# Reading a minibinder interface on phosphomevalonate dehydratase

A single tyrosine supplies the only aromatic ring in a largely nonpolar site on our target, an archaeal phosphomevalonate dehydratase. Facing it is a helical minibinder of 70 residues. Nothing here has been made or tested: structures and binding effects alike are computed.

Target sequence: MAGRIIHPGNCKGPILYTEVPLLIYGGIDVSTGIILEEGHPLQGECIQDKILVFPRAKGSTVGSYTLLQVKANHQAPMAIINEHCEPIIATGVIMARIPCIDEIDIKRLKHANQLEIKEGNIMYC

Starting binder: DWRAAARRVEEAADRPLDDPLGIFREMWRVRFREMRRLRAAGDERGAREVEAEFRRILLRFYDRIMAARQ

The predicted pose of the binder on its target:
């Protein structure tokens, strides 16, 4: 399946999936990549080297800086797949060079364990 | 002073994007430095003005990137 390429990149790896919007600024520990957001289904999970799938980010006007920080600390996800990537987050993934595709019906991915992203195409593994 | 730096970042974003990461890093460096300074001085209104201006520039930068990828 394919969507809008926010930032290009090829990768293959394990999925980390949620249908709940994700708090970026203040919701992710930038030094460990661990999701801290209280009550979130993925709380305690590490985003490092995952293909991170969520519908959209929430609540953050400085989420782009958070993405830079996780990248600098070697804790960034391998790629991000969204239903909608809002402008602040999109700029952050471009700047941090994190592959990102949006306009994806993420429910089609909820049973996947691994994905491959190649030339803008998302493939089950 | 930060307004002049913000204007230079915005003007660079209006040109062909040879080094968007360099421009973006400069924008963040100026933003965090000035917001930290203003908050330390108790000037929350000034800090909000800095945040708003750099948010506007960031959104303009995003619009240009996305238009170029159409």
């Amino acid at each position: 399946m394919a969507g809008r390429i926010i930032h290009p990149g090829n990768c293959k790896g394990p999925i980390l999936y949620t249908e709940v919007p994700l708090l970026i600024y203040g919701g992710i520990d930038v030094s460990t990549g661990i999701i801290l957001e209280e009550g979130h289904p993925l709380q305690g999970e590490c985003i490092q080297d995952k293909i991170l799938v969520f519908p959209r980010a929430k609540g953050s006007t400085v989420g782009s800086y958070t993405l830079l920080q996780v990248k600098a600390n070697h804790q960034a996800p391998m790629a991000i797949i969204n239903e909608h990537c809002e402008p602040i987050i999109a700029t952050g993934v471009i700047m941090a060079r994190i592959p990102c595709i949006d306009e994806i019906d993420i429910k089609r991915l909820k049973h996947a364990n691994q994905l491959e992203i190649k030339e803008g195409n998302i493939m089950y593994c | 002073d930060w307004r002049a730096a913000a204007r230079r970042v915005e003007e660079a974003a209006d040109r062909p994007l040879d080094d968007p990461l360099g421009i973006f890093r400069e924008m963040w460096r100026v933003r965090f430095r000035e917001m930290r300074r203003l908050r330390a001085a108790g000037d929350e209104r000034g800090a909000r003005e800095v945040e708003a201006e750099f948010r506007r520039i960031l959104l303009r930068f995003y619009d240009r990137i996305m238009a170029a990828r159409q």

Each design edits the reference, the best binder so far, which is initially the starting sequence.

## Design 1: R55L

Binder Arg55, in helix 3, grazes target Thr61 and Ile88. Does the R55L variant hold on as well as before?

Prediction: No, less well. No reliable pose emerges; perhaps this position needs a charged tip.

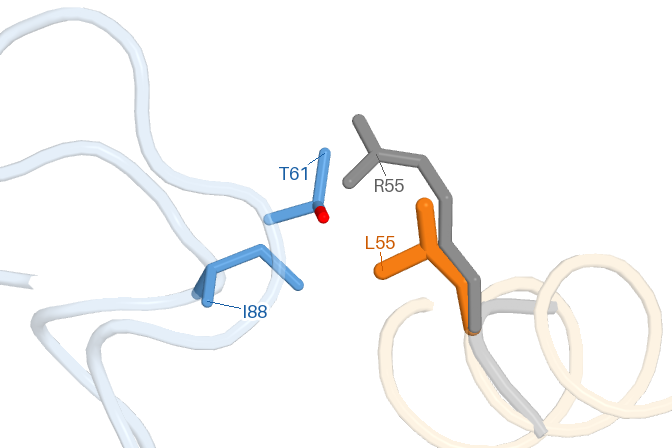
R55L overlaid on the reference pose near Thr61 and Ile88, with the old side chain gray, the new one orange and target residues blue. Only one of the repeated predictions is pictured each time, with dashes for its possible hydrogen bonds; the description keeps to bonds found in a majority of the models.

## Design 2: L21V, F24Y, Y62N

In binder helix 2, Leu21 brushes target Met95, and Phe24 rests against Thr91 and Met95. Binder Tyr62, in helix 3, covers target Pro87 and Ala90. Up, down or flat: binding after these edits?

Prediction: Down. The pose is uncertain, and no edit can be blamed individually.

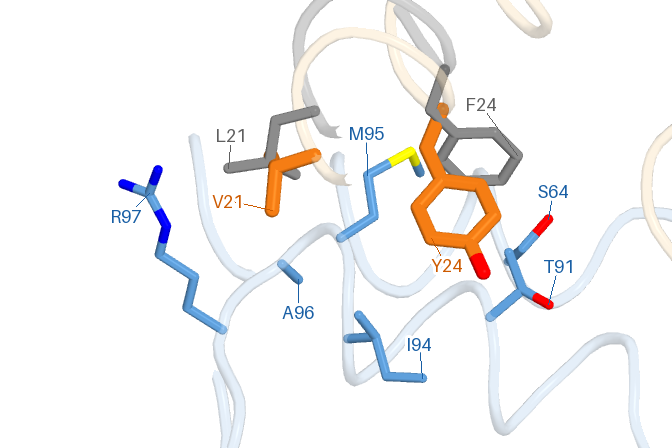
F24Y and L21V overlaid on the reference pose near target Ser64, Thr91 and Met95.

## Design 3: L21F, Y62H

Binder Leu21, beside target Met95, gains a ring, while the ring over target Pro87 and Ala90 shrinks. What is this pair likely to do to binding?

Prediction: Likely diminish it. The binder cannot be placed reliably. Histidine may cover the proline poorly, but neither edit is isolated.

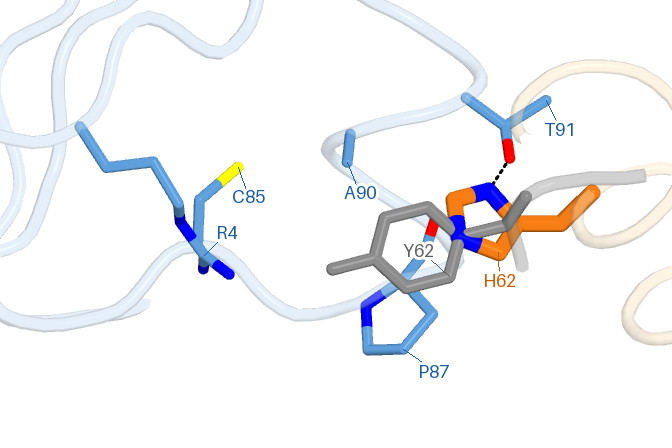
Y62H near target Pro87 and Ala90.

## Design 4: L21Y

Binder Leu21 only skims target Met95. Is L21Y an upgrade?

Prediction: Yes, an upgrade. Tyr21 settles against target Leu68, probably because its longer side chain reaches more nonpolar surface. This becomes the reference.

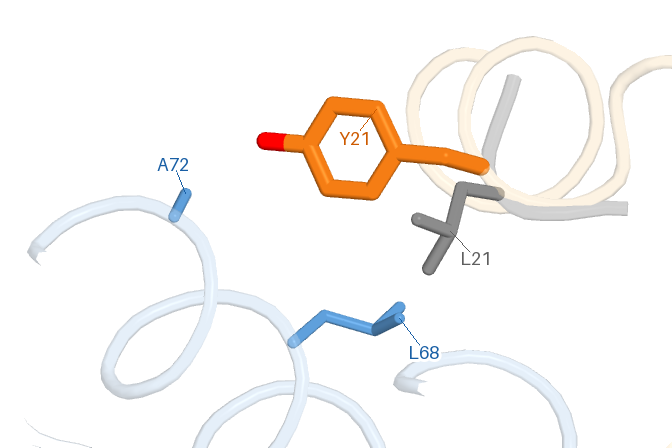
L21Y near target Leu68 and Ala72, with the old binder overlaid on the new pose.

## Design 5: F24L

Binder Phe24 now meets target Leu68, Thr91 and Met95. With F24L, would binding get stronger?

Prediction: No, it would weaken. The pose is unresolved, but leucine plausibly fills this space less well than a ring.

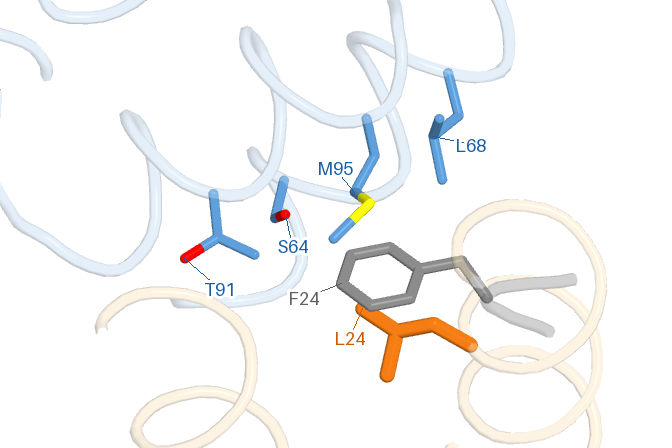
F24L overlaid on the reference pose near target Leu68, Thr91 and Met95.

## Design 6: F24Q, L59F, Y62L

Besides Phe24, this changes binder Leu59, against target Pro87 and Ile88, and Tyr62, which covers Pro87 and Ala90 and now hydrogen-bonds to Arg4. True or false: these edits boost affinity.

Prediction: False; affinity falls sharply. No dependable pose results. Losing two interface rings may explain it, though L59F could contribute.

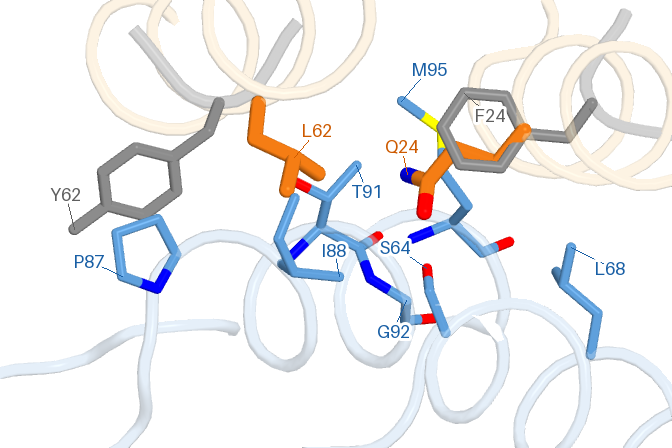
F24Q and Y62L overlaid on the reference pose near target Leu68, Pro87 and Met95.

## Design 7: E26Q, E51P, R69Q

Binder Glu26, in helix 2, makes no lasting contact. In helix 3, Glu51 grazes target Thr61, and Arg69 hydrogen-bonds to target His7 and the Ile6 backbone. Does this variant hold on as well as before?

Prediction: Yes, and far better. Gln26 and Pro51 make no persistent contact, and Gln69 only brushes target Ile6, His7 and Ile94. Elsewhere, binder Tyr21 gains target Met95, Phe24 gains Ser64 and Gly92, and Leu58 loses a backbone hydrogen bond to Thr91. The binder may be reseating, though no single edit earns the credit. All three enter the reference.

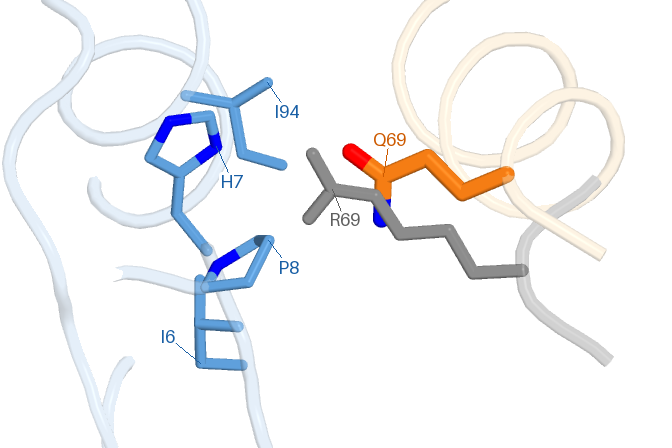
R69Q near target Ile6, His7 and Ile94.

## Design 8: F24Y, R55K

Binder Phe24 lies among target Ser64, Leu68, Thr91, Gly92 and Met95; binder Arg55 skims target Thr61, Glu86 and Ile88. Up, down or flat after both edits?

Prediction: Up. Tyr24 hydrogen-bonds to Ser64 and keeps Leu68, Thr91 and Met95, while Lys55 nestles against Thr61 and Ile88. Either could explain the gain, which comes despite binder Tyr62 losing target Thr91. This is the new reference.

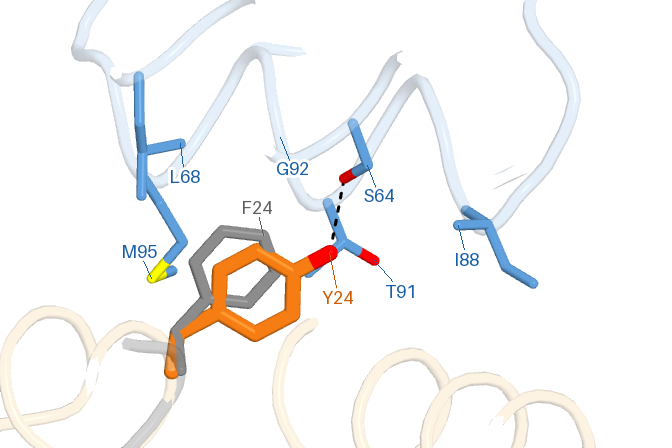
F24Y near target Ser64, Leu68 and Met95.

## Design 9: Y24F, W28F, Q69R

Binder Tyr24 bonds to target Ser64; Trp28, also in helix 2, spans Thr61, Val62 and Tyr65; Gln69 brushes Ile6 and Ile94. What are these edits likely to do to binding?

Prediction: Likely diminish it greatly. The Ser64 bond disappears, Phe28 keeps only Tyr65, and binder Tyr21, Lys55 and Ile65 also lose contacts. Arg69 regains its hydrogen bonds, apparently without compensating.

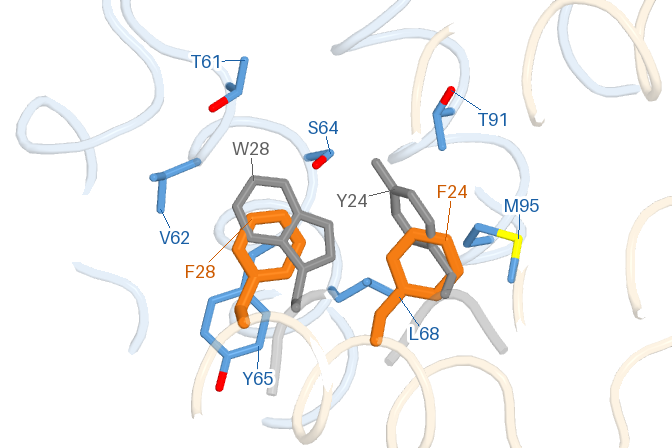
Y24F and W28F near target Val62, Ser64 and Tyr65.

## Design 10: W28F

Binder Trp28 covers target Thr61, Val62 and Tyr65. Is W28F alone an upgrade?

Prediction: No, a steep downgrade. Phe28 retains only Tyr65. Binder Tyr24 picks up that tyrosine too, but Lys55 loses target Ile88. One ring seems too small to span what tryptophan's two can.

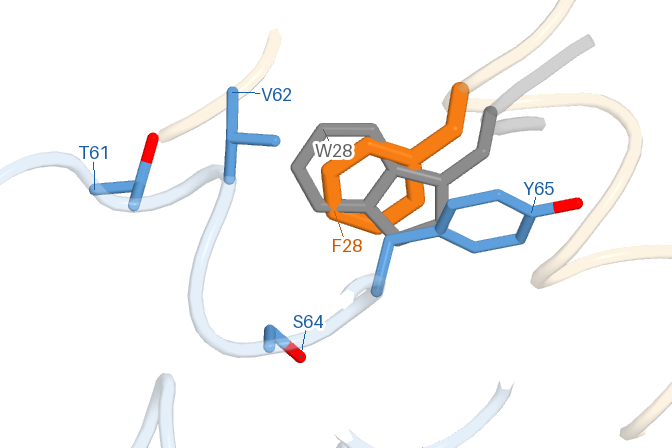
W28F near target Thr61, Val62 and Tyr65.

## Design 11: K55M

Binder Lys55 lies along target Thr61 and Ile88. With K55M, would binding get stronger?

Prediction: No, it would weaken greatly. The pose is doubtful. As with leucine earlier, losing the positive charge may matter, perhaps because target Glu86 is nearby.

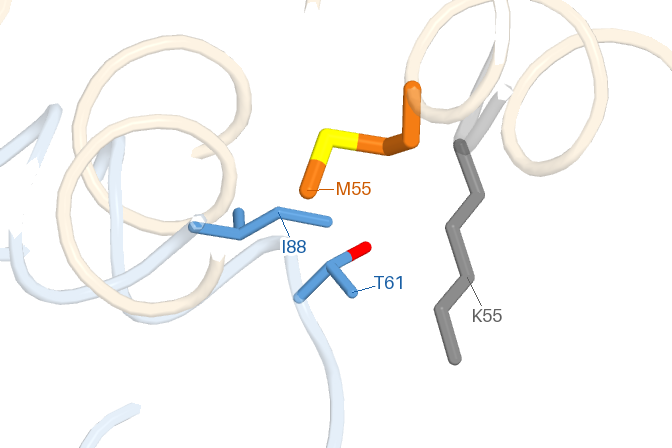
K55M overlaid on the reference pose near target Thr61 and Ile88.

## Design 12: Q69I

Binder Gln69, near the chain's end, lightly meets target Ile6 and Ile94. True or false: Q69I boosts affinity.

Prediction: False; affinity plunges. There is no trustworthy pose to explain why, though a branched, nonpolar residue may suit this edge poorly.

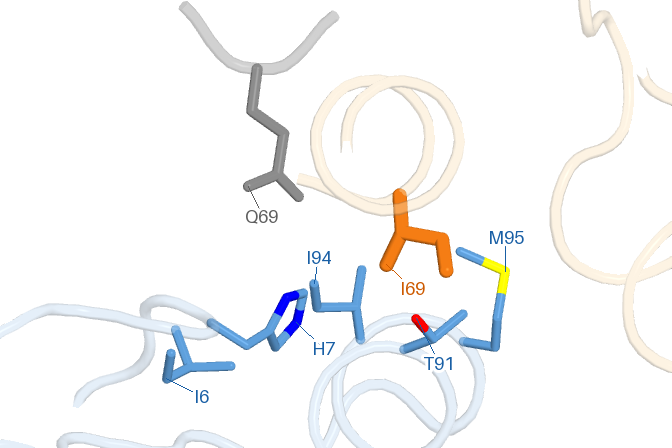
Q69I overlaid on the reference pose near target Ile6, His7 and Ile94.

## Design 13: W2Y, Y24F, R31K

Binder Trp2, in helix 1, has no regular target partner. Tyr24 bonds to target Ser64, and Arg31, in helix 2, grazes Val62. Does this variant hold on as well as before?

Prediction: No, far less well. Tyr2 and Lys31 behave like their predecessors, but Phe24 cannot bond to Ser64, and binder Phe32 loses Val62. The missing hydroxyl is a suspect, though not an isolated one.

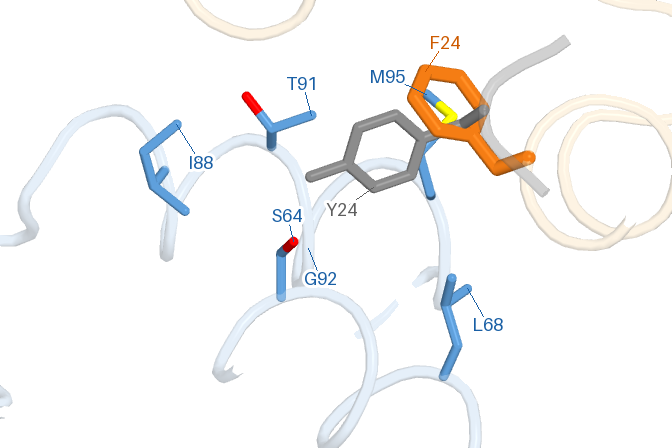
Y24F near target Ser64, Leu68 and Met95.

## Design 14: Y21S, R31D, Q69S

Binder Tyr21 leans on target Leu68 and Met95, while Arg31 skims Val62 and Gln69 skims Ile6 and Ile94. Up, down or flat?

Prediction: Far down. No convincing pose appears. Serine probably cannot replace the ring at 21, but the other edits may share responsibility.

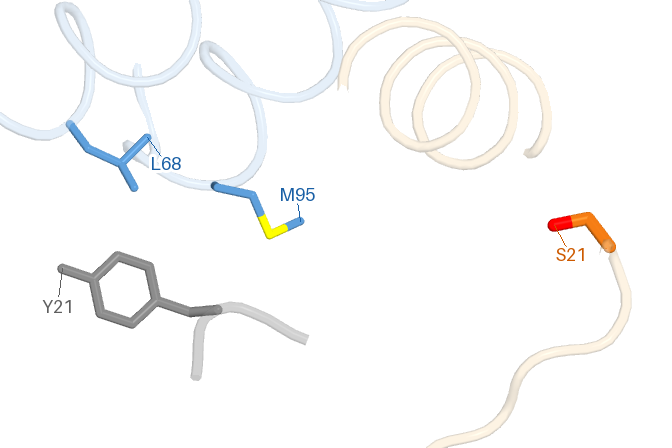
Y21S overlaid on the reference pose near target Leu68 and Met95.

## Design 15: P51E

Binder Pro51 has no sustained contact with the target. What is P51E likely to do to binding?

Prediction: Likely diminish it greatly. The pose becomes unreliable, and contacts offer no explanation. Proline may shape helix 3, or glutamate's charge may be unwelcome. Either way, E51P probably contributed in design 7.

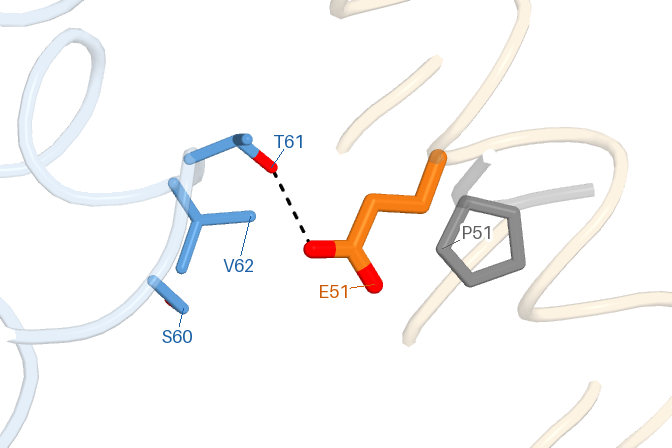
P51E near target Ser60, Thr61 and Val62.

## Design 16: R31W

Binder Arg31 just reaches target Val62. Is R31W an upgrade?

Prediction: No, a major downgrade. Trp31 touches Val62 just as lightly, and binder Tyr62 even regains target Thr91, so the contacts do not explain the loss.

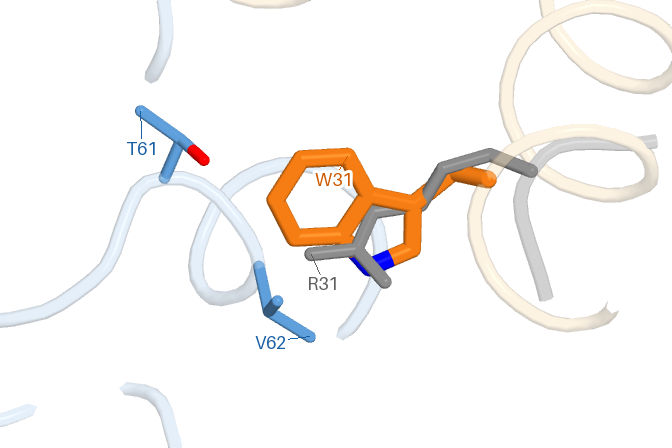
R31W near target Thr61 and Val62.

## Design 17: W28F, Q69R

Binder Trp28 spans target Thr61, Val62 and Tyr65, and Gln69 grazes Ile6 and Ile94. With both edits, would binding get stronger?

Prediction: No, it would weaken markedly. Phe28 again keeps only Tyr65. Arg69 bonds to the Ile6 backbone and binder Tyr24 presses against target Ser64, but binder Tyr21 and Ile65 lose target Met95, and Lys55 loses Ile88. Arginine seems unable to offset the smaller ring.

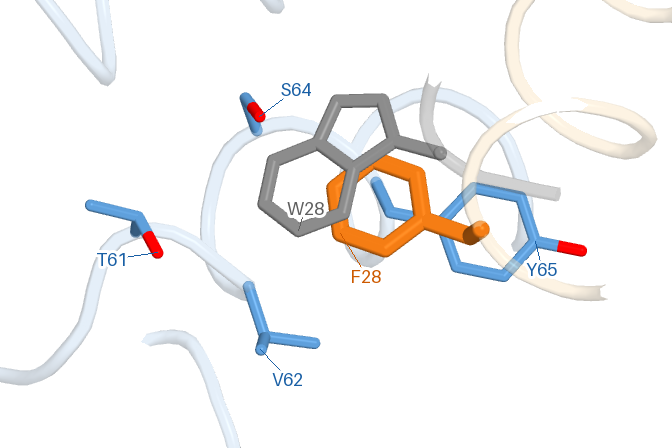
W28F near target Thr61, Val62 and Tyr65.

## Design 18: Y21G, Y62R

Binder Tyr21 meets target Leu68 and Met95, and binder Tyr62 covers target Pro87. True or false: these edits boost affinity.

Prediction: False; affinity drops steeply. No credible pose remains. Both rings are gone, glycine may loosen helix 2, and arginine could repel target Arg4; these causes cannot be separated.

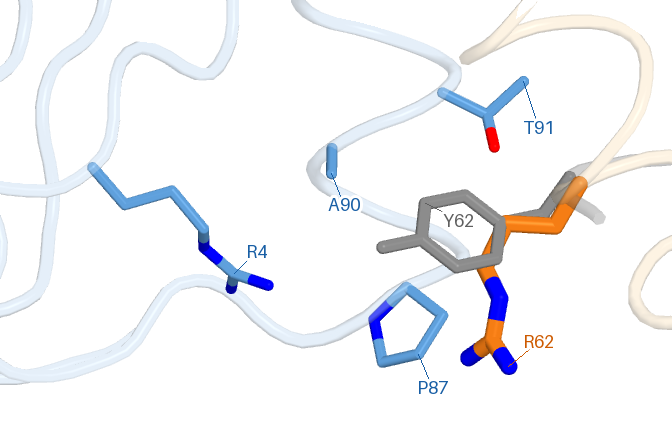
Y62R overlaid on the reference pose near target Arg4 and Pro87.

## What does this target want?

Design 8 is the best overall, carrying L21Y, F24Y, E26Q, E51P, R55K and R69Q. Its interface is modelled with confidence, and it is predicted to bind far better than the start.

Final binder: DWRAAARRVEEAADRPLDDPYGIYRQMWRVRFREMRRLRAAGDERGAREVPAEFKRILLRFYDRIMAAQQ

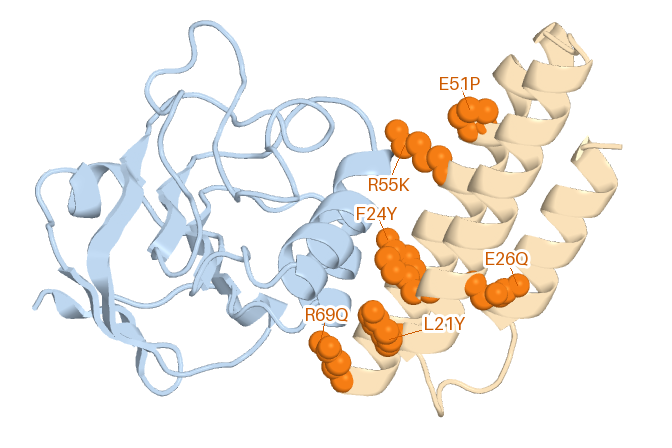
The final complex, with the target pale blue, the binder pale orange and side chains that differ from the start as orange spheres.

The predictions favor large rings on binder helix 2: Tyr21 against target Leu68 and Met95, Tyr24 with its hydroxyl at Ser64, and Trp28 across Thr61, Val62 and Tyr65. Binder Pro20 and Phe32 flank them, though neither is edited here.

On helix 3, they favor Lys55 along target Thr61 and Ile88, Pro51 despite its lack of contact, and Gln69 at the edge. Binder Leu58, Leu59, Phe61, Tyr62 and Ile65 provide largely nonpolar cover for target Pro87, Ile88, Thr91, Ile94 and Met95. Every design replacing Tyr62 fares worse, but always with other edits alongside.

The predictions argue against smaller side chains at binder positions 24 and 28, nonpolar replacements at 55 and 69, tryptophan at 31 and glutamate at 51.